# Side-chain preferences of a minibinder against a DJ-1 family protein

The target was a DJ-1 family protein, or possibly one domain of it. Its site was a patch of loops bordered by short stretches of helix and strand, and the binder was a helical miniprotein of 67 residues. All structures and binding outcomes described here were computed, and none was measured in an assay.

Target sequence: MKVFVILTDGCEEIEAVSPIDILRRAGIDVTTVSITKKKQVKGSHDIIIEADAMFEECDFKKGDMLVIPGGPGTSSYGIHKELIGLLTDYFNKGKWIASICAAPTILGKLGLLKGKKAICYPGMECDLEGAAVEYDSKVVVDGNLITSKGPGTAVDFSLKIVECLLGNDAVKTLKEKMVIG

Starting binder sequence: QSLAERIKKLHKELSKLSRALFKLMAEAFRNGASEESEKAEQRIKRARKRNQKEARRLQEELRRANQ

The binder's first helix lay across the site. Its Leu14, Ser15, Ser18 and Arg19 met the target's Gly123 to Asp127 segment, Phe22 sat among target residues including Pro72, Tyr121 and Met124, and Met25 and Ala26 rested on Pro72. Further along, binder Phe29 covered the target's Asp9, Gly10 and Lys42 to Ser44. Each candidate carried paired mutations in the binder and was compared with the best design so far, initially the starting sequence.

## The flanks of the first helix

The first candidate, M25W with R48N, gave a large predicted loss. Binder Met25 had packed on target Pro72, while Arg48, on the second helix, had hydrogen-bonded to the backbone of target Pro122. Tryptophan may have been too bulky or asparagine too short, but the complex could not be modelled with confidence.

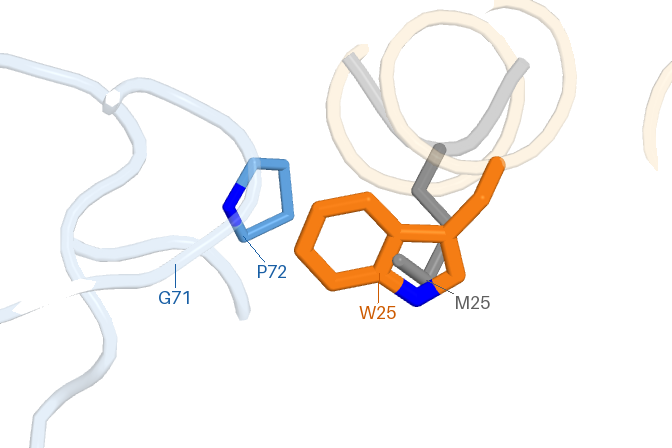
M25W near target Gly71 and Pro72, overlaid on the earlier pose, with the old side chain gray, the new one orange and target residues blue. Here and below, any dashes link polar atoms that lie close in one sampled model; the text counts only contacts that most of the models share.

With R19N and F29L, predicted binding was sharply reduced, and no reliable pose emerged. Asparagine could not reproduce the salt bridge from binder Arg19 to target Asp127, and leucine offered less surface than Phe29 to the target loops. Their separate effects could not be distinguished.

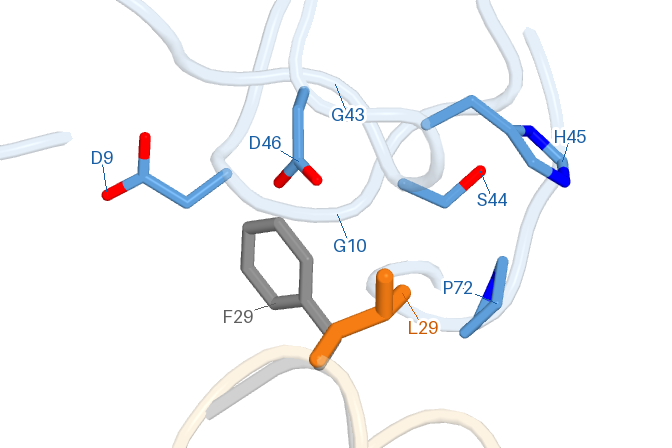
F29L near target Asp9, Gly10, Gly43 and Ser44, overlaid on the earlier pose.

Pairing L14S with R19N also brought a large predicted loss. Binder Leu14 had packed against target Gly123, where a small polar serine would bury less surface. With the salt bridge removed too, this end of the helix probably had little to hold it, and its placement became uncertain.

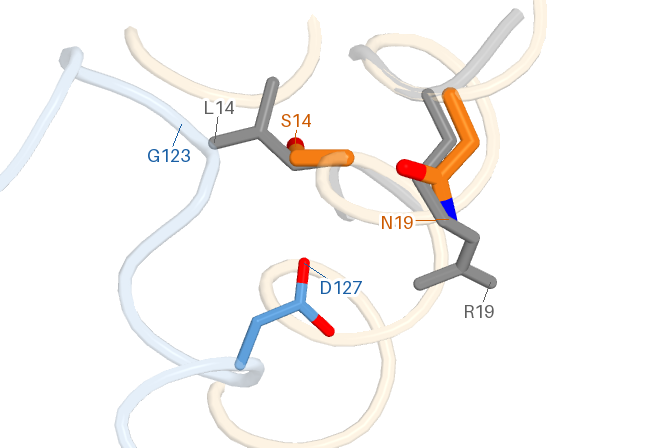
R19N and L14S near target Gly123 and Asp127, overlaid on the earlier pose.

L21V and M25D together greatly reduced predicted binding and left no dependable model. Binder Leu21 had only grazed target Tyr121, whereas Met25 had lain on Pro72. A charged carboxylate is a poor partner for a proline ring, although valine, which favors helices less than leucine does, may also have contributed.

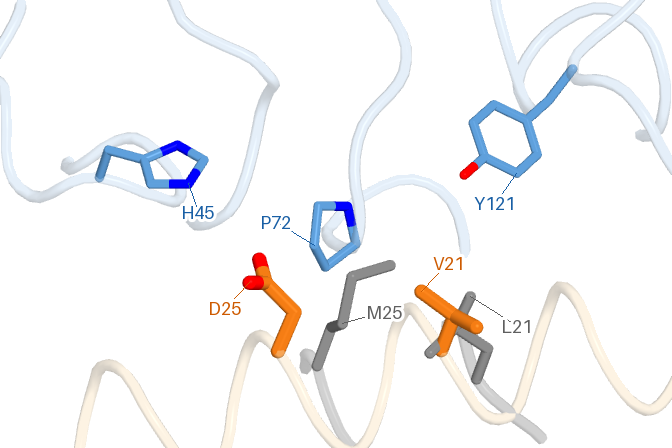
M25D and L21V with target His45, Pro72 and Tyr121.

## The middle of the first helix

The candidate carrying R19L and F22M showed a large predicted loss. Besides giving up the salt bridge, it removed the ring that had packed on the target's Gly71, Pro72, Cys101, Ala102, Tyr121 and Met124. Flexible methionine may have filled that space poorly, though the pose was too uncertain to tell.

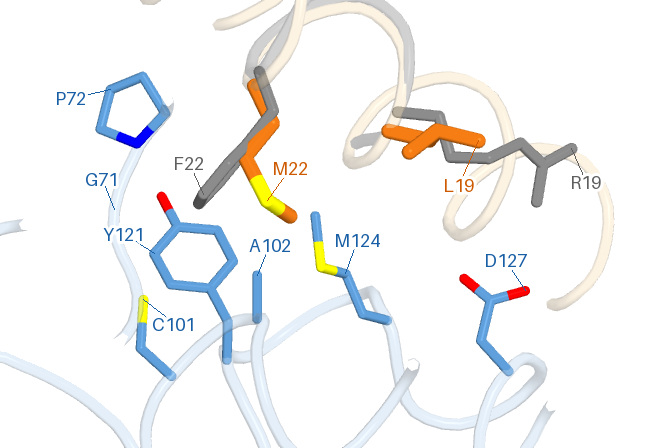
F22M and R19L near target Pro72, Tyr121, Met124 and Asp127, overlaid on the earlier pose.

Predicted binding was likewise much reduced by R19M with F22I. Methionine had no polar group to offer target Asp127, and branched isoleucine lacked the reach and flat face of phenylalanine. Hydrophobicity alone seemed insufficient at this pair of positions, and no convincing complex formed.

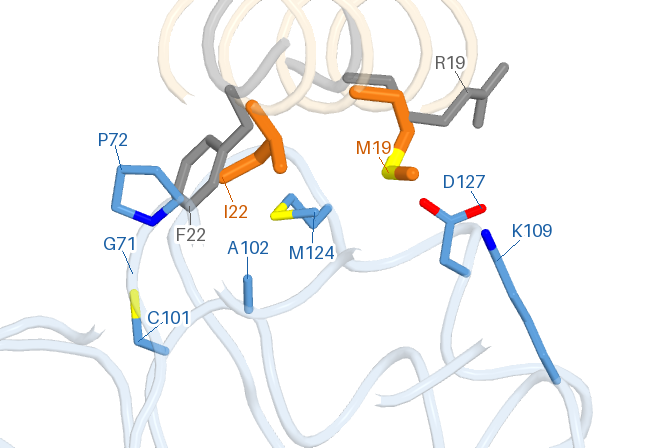
F22I and R19M with target Pro72, Ala102, Met124 and Asp127.

A large predicted loss followed S18H with R19N. Binder Ser18 had hydrogen-bonded to the backbone of target Gly123 and packed on Met124, a close approach that histidine might crowd. However, every candidate with Asn19 had lacked a reliable pose, so histidine could not be singled out.

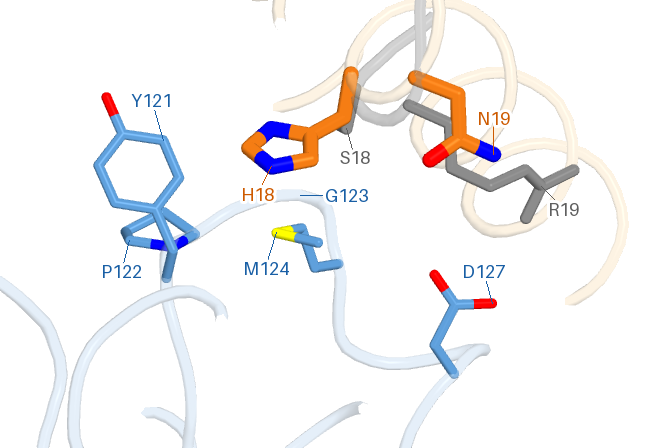
S18H and R19N with target Tyr121 to Met124 and Asp127.

## The two ends of the contact surface

H11P with L14A reduced predicted binding severely, leaving the binder's position unresolved. Its His11 had only brushed target Cys126 and Tyr135, but proline lacks the amide hydrogen that a helix needs and could have distorted the backbone. Alanine also removed most of the side chain that had met target Gly123.

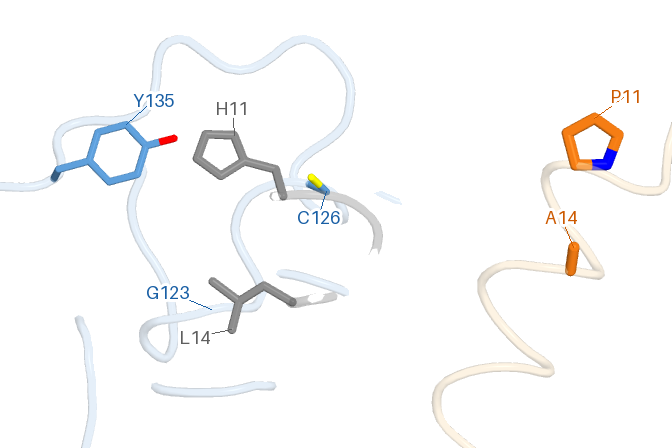
H11P and L14A near target Gly123, Cys126 and Tyr135, overlaid on the earlier pose.

For H11E with F29L, the result was a clear predicted loss, though a smaller one. Glutamate brought negative charge toward an acidic region containing target Glu125, Asp127 and Asp136, while leucine trimmed the far end of the interface. Repulsion was plausible, but no trustworthy pose was available to support it.

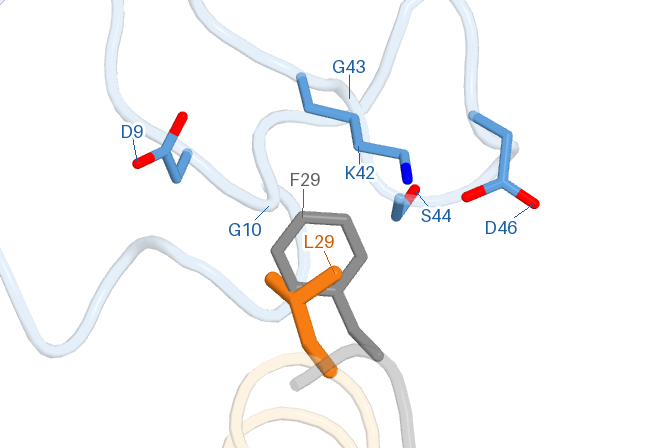
F29L with target Asp9, Gly10, Lys42 to Ser44 and Asp46.

Combining F22M and F29L produced a large predicted loss. Both of the binder's interface phenylalanines, one in the central pocket and one over the outer loops, gave way to smaller aliphatic groups. The remaining packing may have been too little to fix the helix, whose placement was again doubtful.

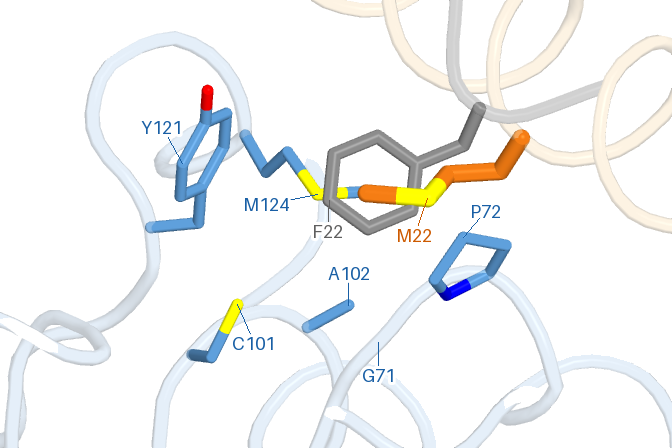
F22M with target Gly71, Pro72, Cys101, Ala102, Tyr121 and Met124.

## The central pocket and its surroundings

S18V with F22L plainly reduced predicted binding. Binder Val18 packed on target Tyr121, Gly123 and Met124 but could not make serine's hydrogen bond, and Leu22 retained only Met124 from the pocket. Binder Arg48 also lost its bond to target Pro122, while Arg19 lay against Met124 and near the like charge of target Lys109. These changes suggested a shifted, less complementary fit.

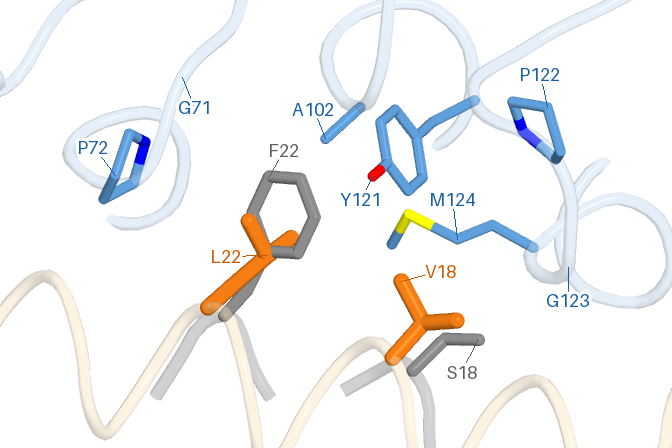
F22L and S18V with target Gly71, Pro72, Ala102 and Tyr121 to Met124.

L21F with F22L gave a clear predicted loss too. The new ring at binder position 21 merely skimmed target Tyr121, and Leu22 reached only Tyr121 and Met124. Binder Ser18 switched its hydrogen bond from target Gly123 to Pro122, Met25 left Pro72, and Phe29 left Asp9. An aromatic group next door apparently could not substitute for one in the pocket.

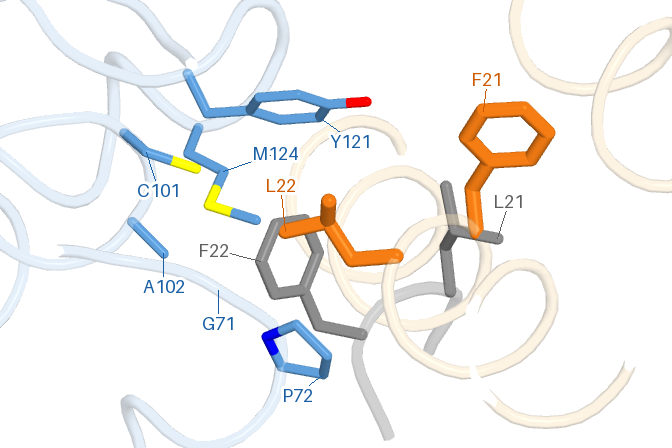
F22L and L21F with target Pro72, Cys101, Ala102, Tyr121 and Met124.

Predicted binding fell steeply with L21R and F29M. Arginine placed a charge at a binder position that had scarcely met target Tyr121, and methionine put a flexible chain over the outer loops. Without a credible pose, the contacts did not explain the size of the loss.

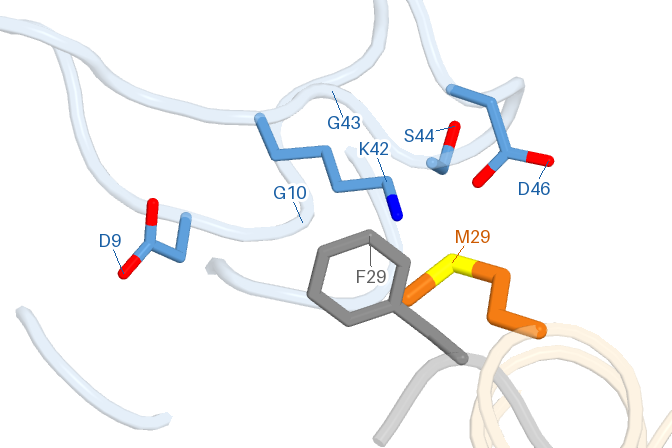
F29M with target Asp9, Gly10, Lys42 to Ser44 and Asp46.

F22M with A47E caused a large predicted loss and gave no well-defined complex. Binder Ala47, on the second helix, had made no consistent target contact, so suspicion fell on the missing ring at position 22. This agreed with the other Met22 candidates, although an indirect effect of glutamate remained possible.

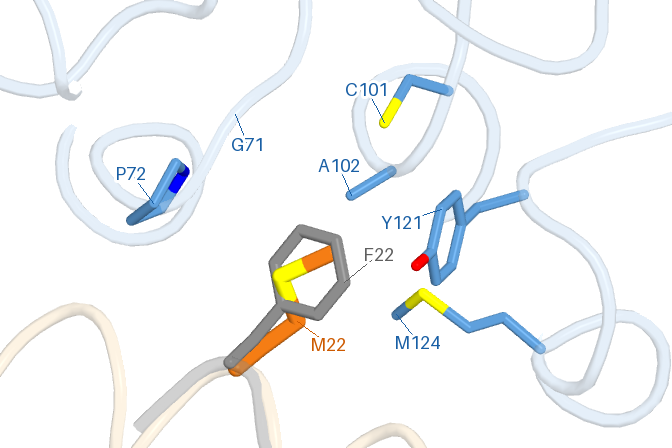
F22M with target Gly71, Pro72, Ala102, Tyr121 and Met124.

## The pocket rim and the Tyr135 edge

R19W with A26M yielded a clear predicted gain. Binder Trp19 exchanged the salt bridge for a hydrogen bond to target Asp127 and added packing on Thr105 and Met124, as suits an indole with both a donor and a broad nonpolar face. Binder Met26 kept alanine's contact with target Pro72 and extended to Gly10 and Gly73. The added packing probably outweighed the loss of the bond from binder Ser18 to target Gly123. This candidate became the best design so far.

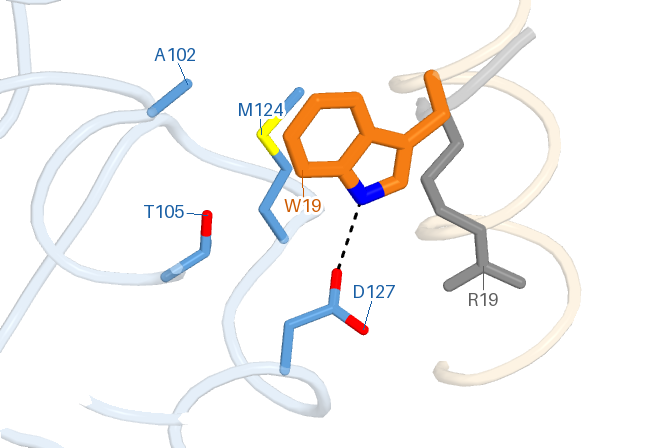
R19W with target Ala102, Thr105, Met124 and Asp127.

On that background, H11Q and Q59R improved predicted binding. Where His11 had made only glancing contacts, binder Gln11 hydrogen-bonded to target Tyr135. Binder Arg59 packed on the same tyrosine from the second helix, where glutamine had made no lasting contact. Tyrosine offers both a hydroxyl and a ring, which may explain why the pair suited it. Both mutations were carried forward.

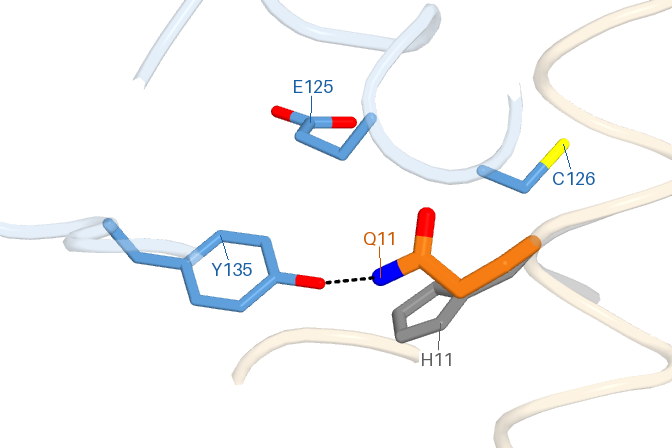
H11Q with target Glu125, Cys126 and Tyr135.

## The outer loops and the second helix

Adding F29L and Q52L gave a clear predicted gain. Binder Leu29 still packed on target Lys42, Gly43 and Ser44 but no longer reached Asp9 or Gly10, and binder Phe22 lost contact with Cys101. Meanwhile, binder Leu52 packed on target Pro122, which glutamine had hardly touched. This nonpolar match was a plausible source of the gain, though it was not isolated. Leu29, previously seen only in losing pairs, was thus acceptable in this setting, and both mutations were kept.

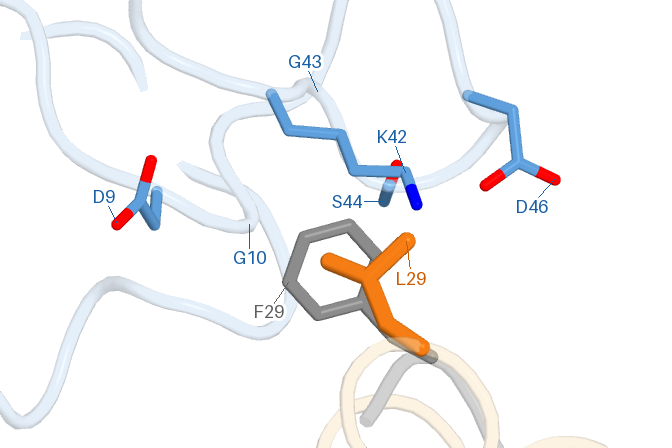
F29L with target Asp9, Gly10, Lys42 to Ser44 and Asp46.

With Q11Y and L29W, predicted binding was essentially unchanged. Binder Tyr11 traded the hydrogen bond to target Tyr135 for packing on Glu125 and Tyr135. Binder Trp29 regained target Asp9 and Gly10 and hydrogen-bonded to Asp46 and the Gly43 backbone. Elsewhere, binder Arg59 formed a salt bridge with target Asp136, Ser18 met Tyr121, and Phe22 recovered Cys101. The richer contacts did not account for the flat outcome, and neither mutation was retained.

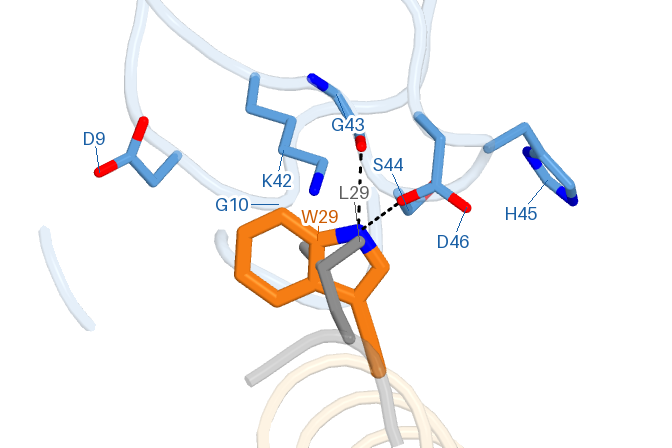
L29W with target Asp9, Gly10 and Lys42 to Asp46.

## What the target wants from a binder

The best design overall carried H11Q, R19W, A26M, F29L, Q52L and Q59R. Its interface was modelled with confidence, and its predicted binding was greatly improved over the start.

Final binder sequence: QSLAERIKKLQKELSKLSWALFKLMMEALRNGASEESEKAEQRIKRARKRNLKEARRLREELRRANQ

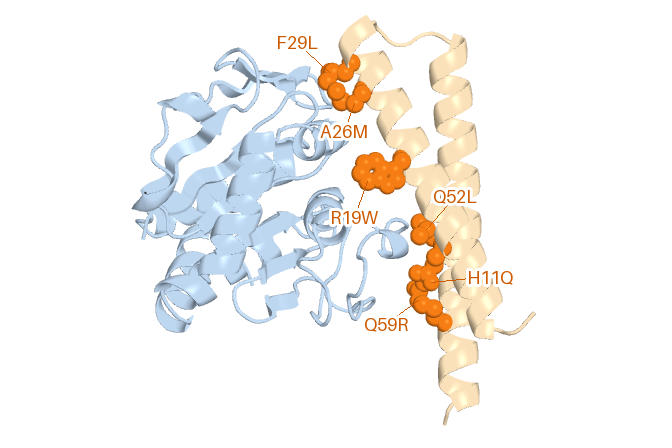
The final complex, with the target pale blue, the binder pale orange and side chains differing from the start as orange spheres.

The predictions favored phenylalanine at binder position 22, seated among target Pro72, Ala102, Tyr121 and Met124. Beside it, they favored tryptophan at 19, combining packing with a hydrogen bond to target Asp127, and methionines at 25 and 26 over Pro72. Binder Leu14, Ser15 and Ser18 remained against the target's Gly123 to Asp127 segment. The second helix added Arg48 bonding to target Tyr121 and Pro122, leucine at 52 on Pro122, and arginine at 59 on Tyr135.

The edges appeared more permissive: glutamine or tyrosine at binder position 11, and leucine or tryptophan at 29, served about equally in the pairs compared. The predictions argued most consistently against aliphatic replacements for Phe22 and against asparagine or aliphatic residues at 19. They also disfavored candidates with a smaller residue at 14, aspartate or tryptophan at 25, or proline or glutamate at 11. Because all mutations came in pairs, these preferences for individual positions remained inferences.